# Reading an antibody interface with a Trm112 family protein

The starting design is an antibody Fv directed at an archaeal Trm112 family protein. It sits across the target's N-terminal region, with CDR-H3 reaching over a short helix and its neighbouring loops, and CDR-L2 lying alongside.

Target: MREGFRIKRKLMDILACPIDKYYPLELHVFEEKEEIVEGLIVCPKCLRWYPIRDEIPEMLPDELREEKDDLPFLEKWKDRIPKKILLEGKPFNLRKKAET

Starting design: VH: EVQLVQSGGGLVKPGGSLRLSCAASGITLGFFDMSWVRQAPGKGLEWVSVIYTDGSTKYADSVKGRFTISRDNSKNTLYLQMNSLRAEDTAVYYCARSPVFLRNLELFLYWGQGTLVTVSS VL: DIQMTQSPSSLSASVGDRVTITCRASQSIGYALNWYQQKPGKAPKLLIYAAEFLLSGVPSRFSGSGSETEFTLTISSLHPDDFATYYCQQGDDSYPLTFGQGTKVEIK

Binder residues carry H: for the heavy chain or L: for the light chain, numbered sequentially along each; residues without a prefix belong to the target. All structures and binding outcomes here are computational estimates, and none has been measured.

In CDR-H3, H:Phe101 nestles among Phe5, Leu15, Pro18 and Met59, while H:Arg103 hydrogen-bonds to the backbone of Asp13 and Ile14. Both chains surround Phe5, and L:Glu52 forms a salt bridge with Lys10. Each trial is compared with the working design, the best one so far.

## The hydrophobic patch and its borders

Trial 1. What does H:Leu102Arg do in the middle of CDR-H3?

Prediction: affinity falls sharply. The leucine lies against Phe5 and Ile14, whereas the arginine variant cannot be placed on the target with confidence. A likely reason is that a charged group gives up its water here and finds only nonpolar neighbours in return.

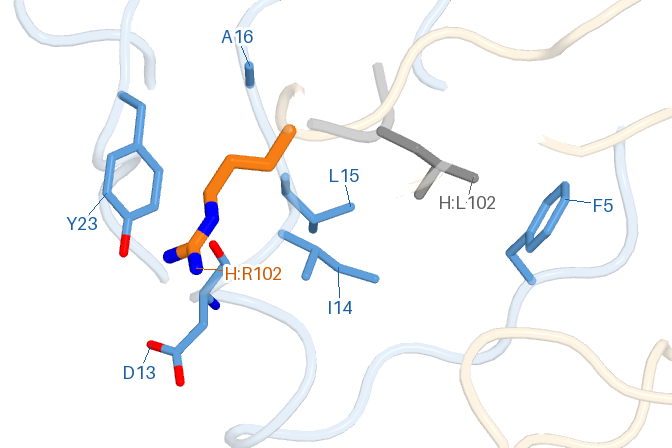
H:Leu102Arg is laid onto the earlier design's pose near Phe5, Ile14 and Leu15, with the old side chain gray, the new one orange and target residues blue. Dashes in these pictures mark polar contacts in a single prediction; the discussion ignores those that don't recur across predictions.

Trial 2. How does L:Leu55His fare in CDR-L2?

Prediction: computed binding goes down. Leucine touches Gly4 and Phe5 in the target's N-terminal loop, but histidine reaches only Gly4. The more polar ring apparently leaves Phe5 less well covered.

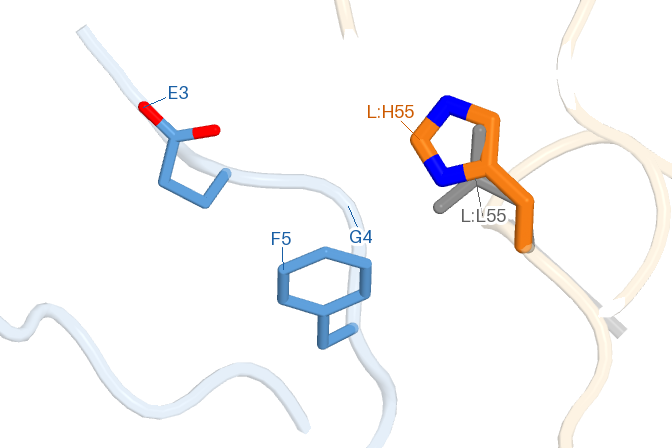
L:Leu55His is shown beside Glu3, Gly4 and Phe5.

Trial 3. What follows from H:Asp33Tyr in CDR-H1?

Prediction: affinity rises. The aspartate has no lasting contact with the target, while tyrosine hydrogen-bonds to Lys21. Its greater reach probably matters, since aspartate's charge would suit a lysine yet forms no steady pair with this one. Although H:Arg103 loses its contact with Ala16, H:Tyr33 joins the working design.

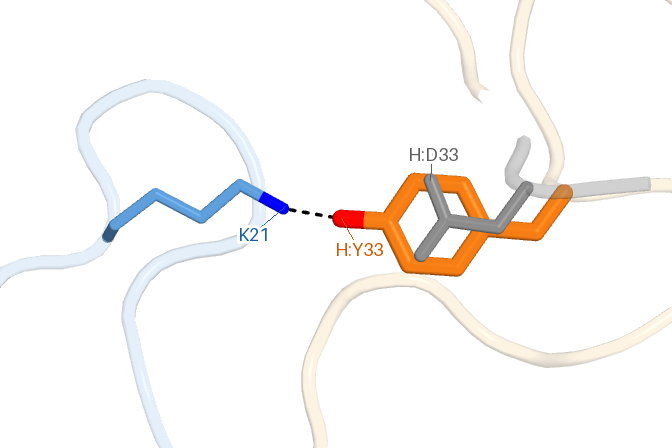
H:Asp33Tyr is shown with Lys21.

Trial 4. Does L:Phe53Met, beside the target's helix, make a difference?

Prediction: the mutation is tolerated, with binding about level. In the working design phenylalanine rests against Lys10 and Leu11; methionine keeps Leu11 and exchanges Lys10 for Lys8. A flexible nonpolar chain seems to serve as well as a ring, and the working design stays as it is.

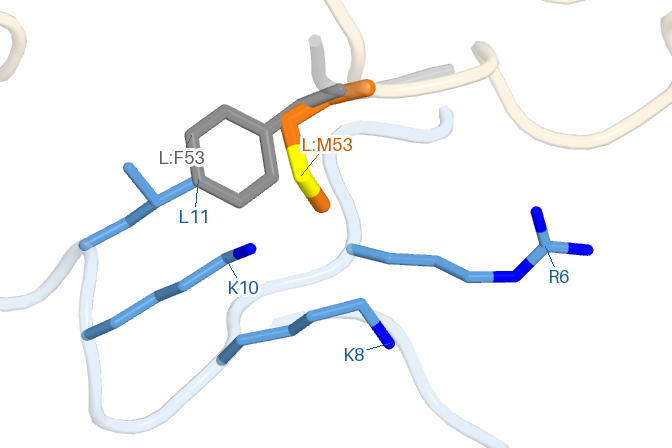
L:Phe53Met is shown among Arg6, Lys8, Lys10 and Leu11.

Trial 5. What happens with the adjacent pair H:Leu102Gly + H:Arg103His?

Prediction: the pair is severely damaging, and no reliable binding arrangement emerges. Glycine removes the side chain that meets Phe5 and Ile14. Histidine replaces an arginine that lies along Ile14 and Tyr23 and hydrogen-bonds to Tyr23 and the helix backbone. Either change could unsettle the loop, and this trial cannot separate them.

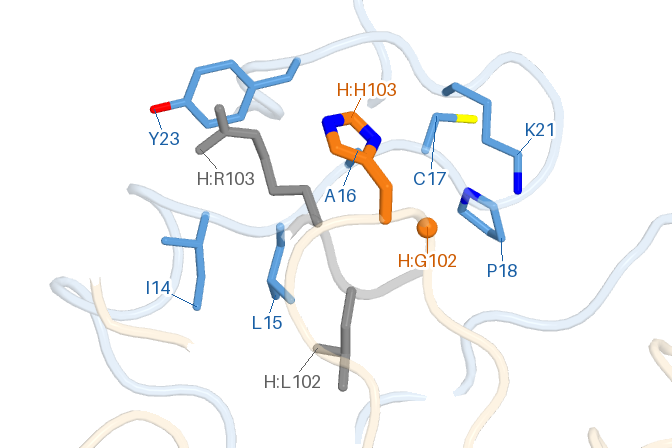
H:Leu102Gly + H:Arg103His is shown near Ile14, Leu15, Ala16 and Tyr23.

## Flanking residues and polar contacts

Trial 6. How does the design respond to H:Phe31Tyr + H:Tyr110Leu?

Prediction: computed binding hardly moves. At H:31, tyrosine meets Pro61, Glu63 and Leu64 just as phenylalanine does, so the added hydroxyl appears to be accommodated. H:Tyr110, at the end of CDR-H3, only grazes Arg2 and Glu3, leaving little to lose when leucine makes no steady contact. Neither mutation is kept.

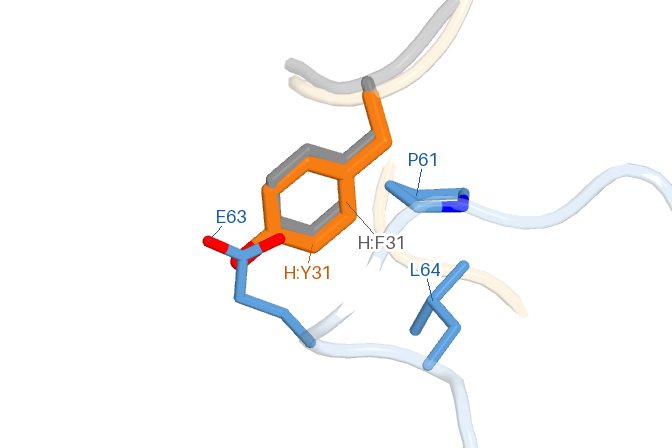
H:Phe31Tyr is shown against Pro61, Glu63 and Leu64.

Trial 7. What is the effect of H:Leu107Val in CDR-H3?

Prediction: affinity is essentially unchanged. Both side chains touch Phe5, suggesting that a somewhat shorter hydrophobic group can do the same job here. The working design retains leucine.

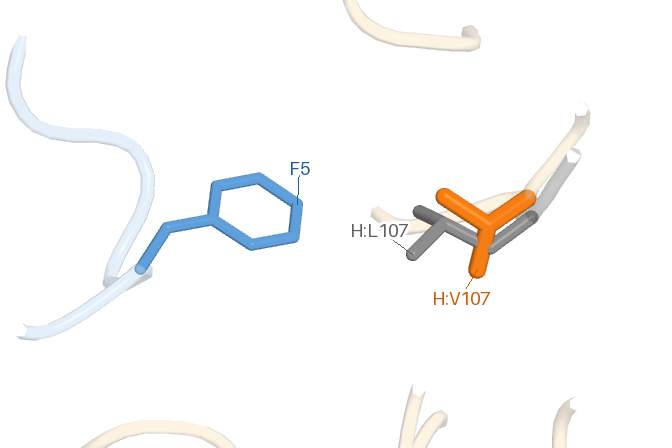
H:Leu107Val is shown next to Phe5.

Trial 8. Where does H:Arg103Pro + L:Leu55Ala leave the interface?

Prediction: computed binding drops steeply, and the position of the Fv becomes uncertain. Proline has neither a backbone NH nor arginine's long polar side chain, so it is poorly equipped to reproduce the hydrogen bonds to Asp13, Ile14 and Tyr23. Alanine shortens the side chain that covers Gly4 and Phe5. Both are plausible causes.

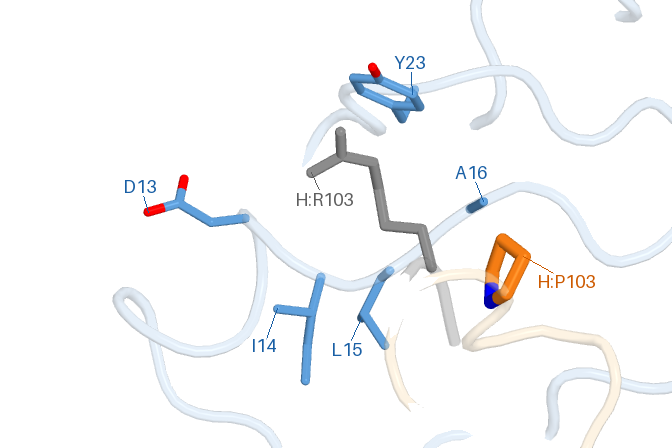
H:Arg103Pro is laid onto the earlier design's pose near Asp13, Ile14 and Tyr23.

Trial 9. What comes of H:Tyr33Asp + L:Glu52Ser, at two positions facing target lysines?

Prediction: affinity falls a long way. The hydrogen bond to Lys21 and the salt bridge to Lys10 both disappear, and a new contact between H:Val2 and Met1 does not compensate. Trial 3 already shows that aspartate is the poorer choice at H:33. The larger drop here suggests that the salt bridge contributes too, though L:Glu52Ser is not tested alone.

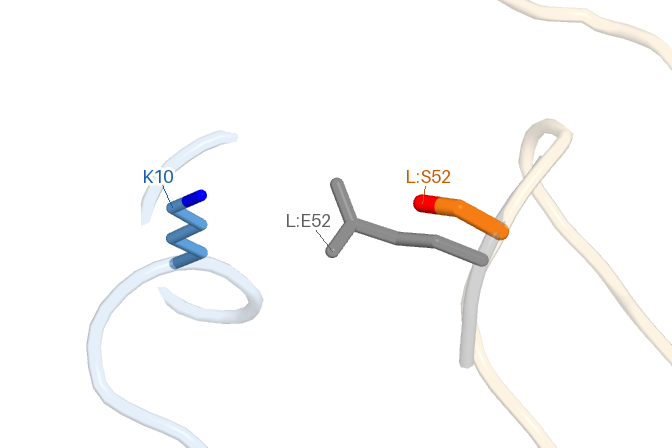
L:Glu52Ser is shown facing Lys10.

Trial 10. How does the site beside the helix respond to L:Phe53His?

Prediction: the mutation is tolerated, with no clear gain or loss, and is not adopted. Histidine only brushes Lys10 and Leu11, where phenylalanine sits firmly. Together with the methionine result, this suggests that close packing at L:53 adds little.

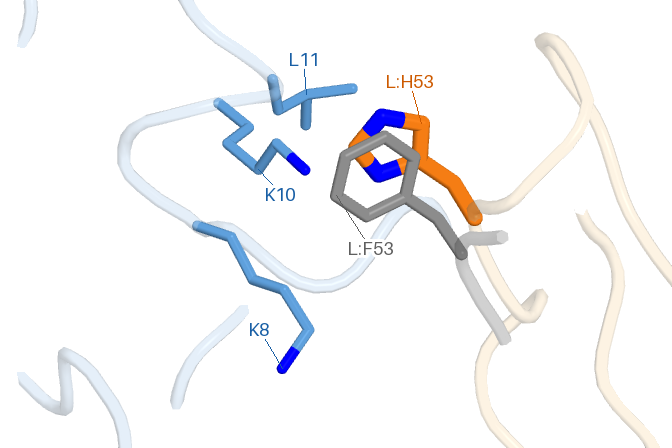
L:Phe53His is shown near Lys8, Lys10 and Leu11.

## Around Phe5 and Ile14

Trial 11. What does H:Leu102Lys do between these two target residues?

Prediction: it is heavily damaging. Leucine's contacts with Phe5 and Ile14 give way to a complex that cannot be modelled reliably. Lysine is slimmer than arginine but fares similarly, which points to their shared charge as the likely problem.

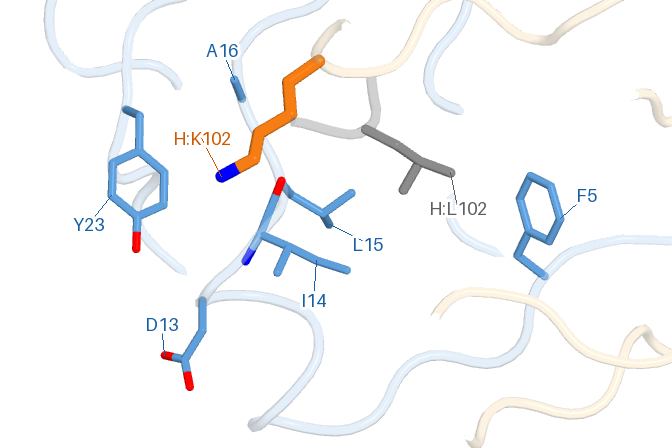
H:Leu102Lys is shown with Phe5, Asp13, Ile14 and Leu15.

Trial 12. What results from H:Tyr33Thr + L:Tyr49Phe?

Prediction: computed binding goes down. Threonine, short like aspartate, makes no hydrogen bond to Lys21. At framework position L:49, phenylalanine keeps Phe5 and Leu11 and adds Ile14. Elsewhere H:Val2 gains Met1, but H:Pro99 and H:Leu102 lose Phe5, and H:Phe31 loses Leu64. The result fits a need for reach at H:33, though the missing hydroxyl at L:49 may also matter.

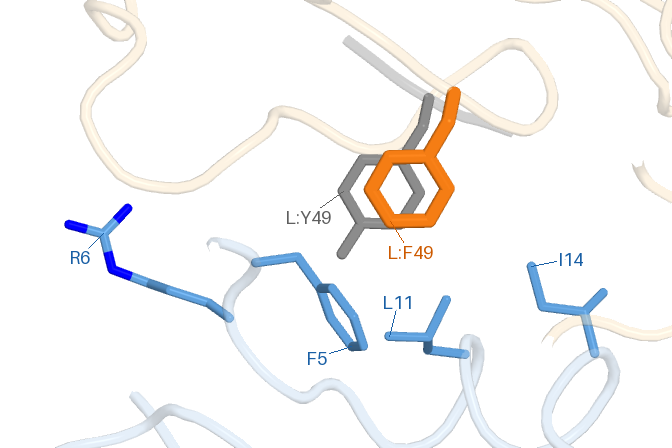
L:Tyr49Phe is shown among Phe5, Arg6, Leu11 and Ile14.

Trial 13. How does H:Leu102Phe compare?

Prediction: the mutation is advantageous. Phenylalanine preserves the contacts with Phe5 and Ile14 and extends to Leu15, while L:Ser56 picks up Arg6. The ring probably fills this hydrophobic site more completely, without the cost of burying arginine's or lysine's charge. H:Phe102 enters the working design.

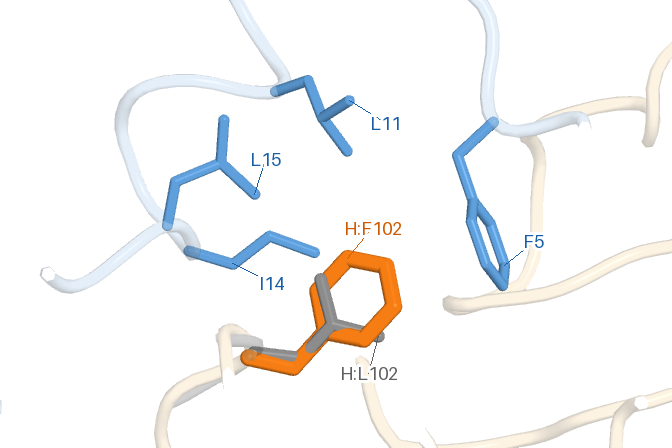
H:Leu102Phe is shown with Phe5, Leu11, Ile14 and Leu15.

## The N-terminal loop and the helix face

Trial 14. What happens with H:Glu106Ile + L:Leu55Tyr?

Prediction: affinity rises. Tyrosine at L:55 keeps Gly4 and Phe5 and also reaches Glu3, as does L:Ser56. Meanwhile Glu3 loses its salt bridge with H:Arg97 and its contacts with H:Phe101 and H:Leu109, in effect passing from the heavy chain to the light.

Neither glutamate nor isoleucine at H:106 steadily touches the target. Tyrosine therefore offers the more visible explanation, but an indirect effect of isoleucine on CDR-H3 remains possible. Both mutations are carried forward.

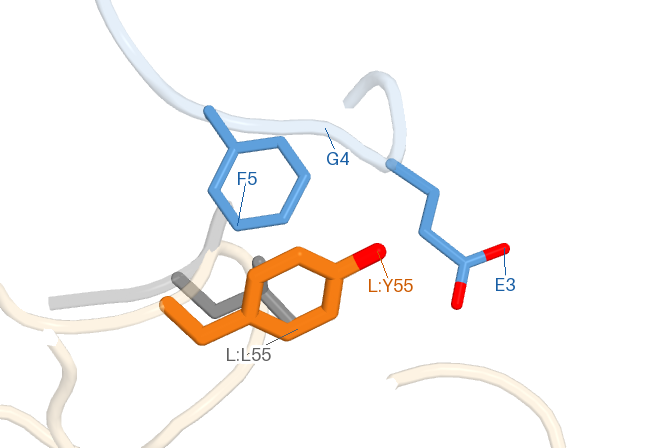
L:Leu55Tyr is shown along Glu3, Gly4 and Phe5.

Trial 15. How does H:Pro99Phe + L:Tyr55Phe play out?

Prediction: computed binding goes down markedly. H:99 still touches Phe5, but its neighbour H:Val100 loses a backbone hydrogen bond to Lys21, perhaps because proline helps shape the loop. Phenylalanine at L:55 retains only Gly4, and L:Ser56 lets go of Glu3. As with histidine, a ring at L:55 does not ensure contact with Phe5, although the loss cannot be assigned to either mutation alone.

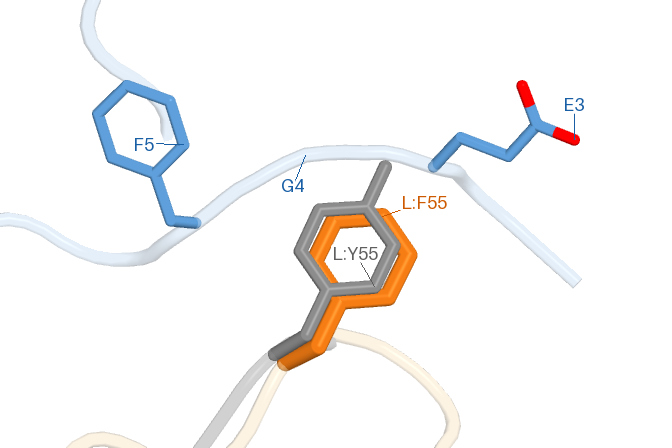
L:Tyr55Phe is shown beside Glu3, Gly4 and Phe5.

Trial 16. Does L:Tyr31Met in CDR-L1 alter the outcome?

Prediction: affinity stays about the same. Tyrosine leans on Ile14, whereas methionine makes no persistent contact. The tyrosine may be dispensable because H:Phe102 and H:Arg103 also cover Ile14. With nothing gained, it stays in the working design.

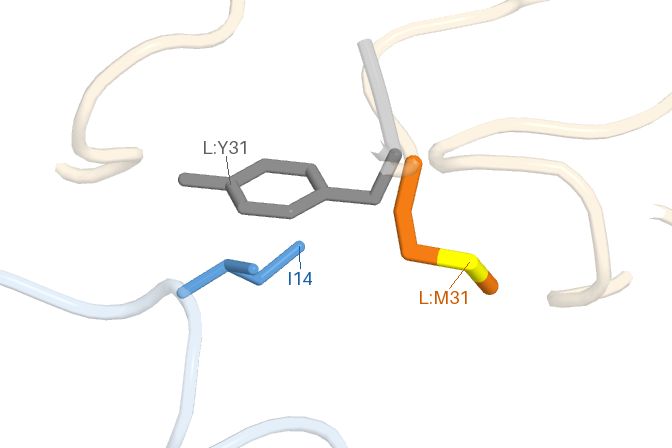
L:Tyr31Met is shown near Ile14.

Trial 17. What about L:Tyr49Ile in the framework?

Prediction: the mutation is strongly damaging. Isoleucine keeps Phe5 but loses Leu11, and H:Pro99, H:Leu107 and H:Leu109 all lose Phe5. The tyrosine seems to span Phe5 and Leu11 while holding Phe5 against CDR-H3. Phenylalanine spans them in trial 12, but the branched isoleucine does not, so shape appears to count as well as hydrophobicity.

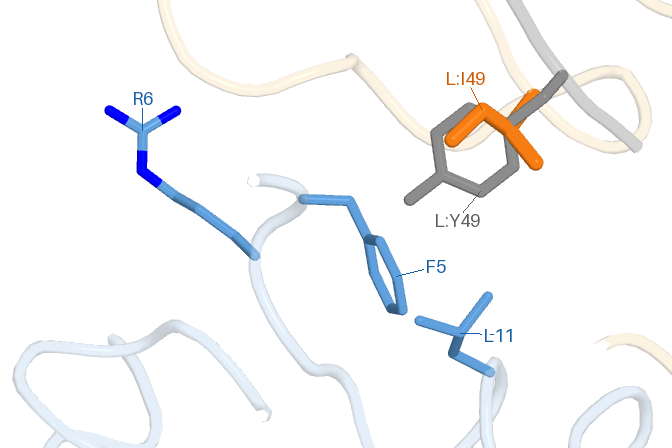
L:Tyr49Ile is shown with Phe5, Arg6 and Leu11.

Trial 18. What is the result of H:Phe102Leu + L:Ala50Val?

Prediction: affinity falls. Leucine holds only Ile14, giving up Phe5 and Leu15. In CDR-L2, valine sits against Ile14, which alanine merely skims, but L:Tyr31 loses that same residue. The decline agrees with trial 13's preference for phenylalanine; valine's own effect is unresolved.

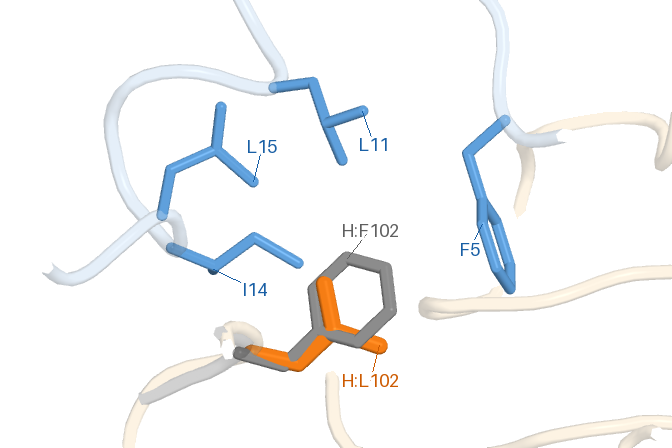
H:Phe102Leu is shown with Phe5, Leu11, Ile14 and Leu15.

## The assembled interface

The best design is the working design from trial 14, carrying H:Asp33Tyr + H:Leu102Phe + H:Glu106Ile + L:Leu55Tyr. Its predicted binding is far better than the starting design's, and its interface is modelled with confidence.

Final design: VH: EVQLVQSGGGLVKPGGSLRLSCAASGITLGFFYMSWVRQAPGKGLEWVSVIYTDGSTKYADSVKGRFTISRDNSKNTLYLQMNSLRAEDTAVYYCARSPVFFRNLILFLYWGQGTLVTVSS VL: DIQMTQSPSSLSASVGDRVTITCRASQSIGYALNWYQQKPGKAPKLLIYAAEFLYSGVPSRFSGSGSETEFTLTISSLHPDDFATYYCQQGDDSYPLTFGQGTKVEIK

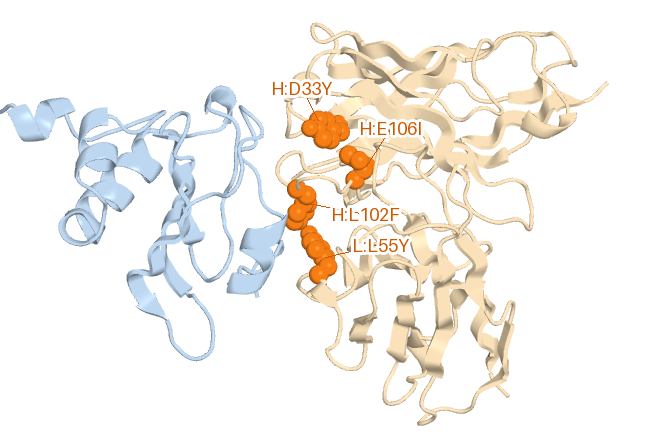
The whole final complex is shown with the target pale blue, the binder pale orange and the side chains that differ from the start as orange spheres.

What does this target want from a binder? The predictions favor close nonpolar coverage of Phe5, Leu11, Ile14 and Leu15, with phenylalanine at H:102 and tyrosine at L:49. H:Phe101 stays seated in this region, though no trial varies it. Around the patch, they favor a tyrosine at H:33 that reaches Lys21. They also support H:Arg103 along the helix backbone, L:Glu52 opposite Lys10, H:Pro99 within the loop, and L:Tyr55 together with H:Ile106, although that evidence comes from paired mutations.

There is more freedom at H:31, H:107, H:110, L:31 and L:53, where the substitutions tried leave computed binding about level. The predictions argue against positive charge at H:102, short side chains at H:33, isoleucine at L:49 and histidine at L:55, and more generally against changes that loosen the hold of the two chains on Phe5.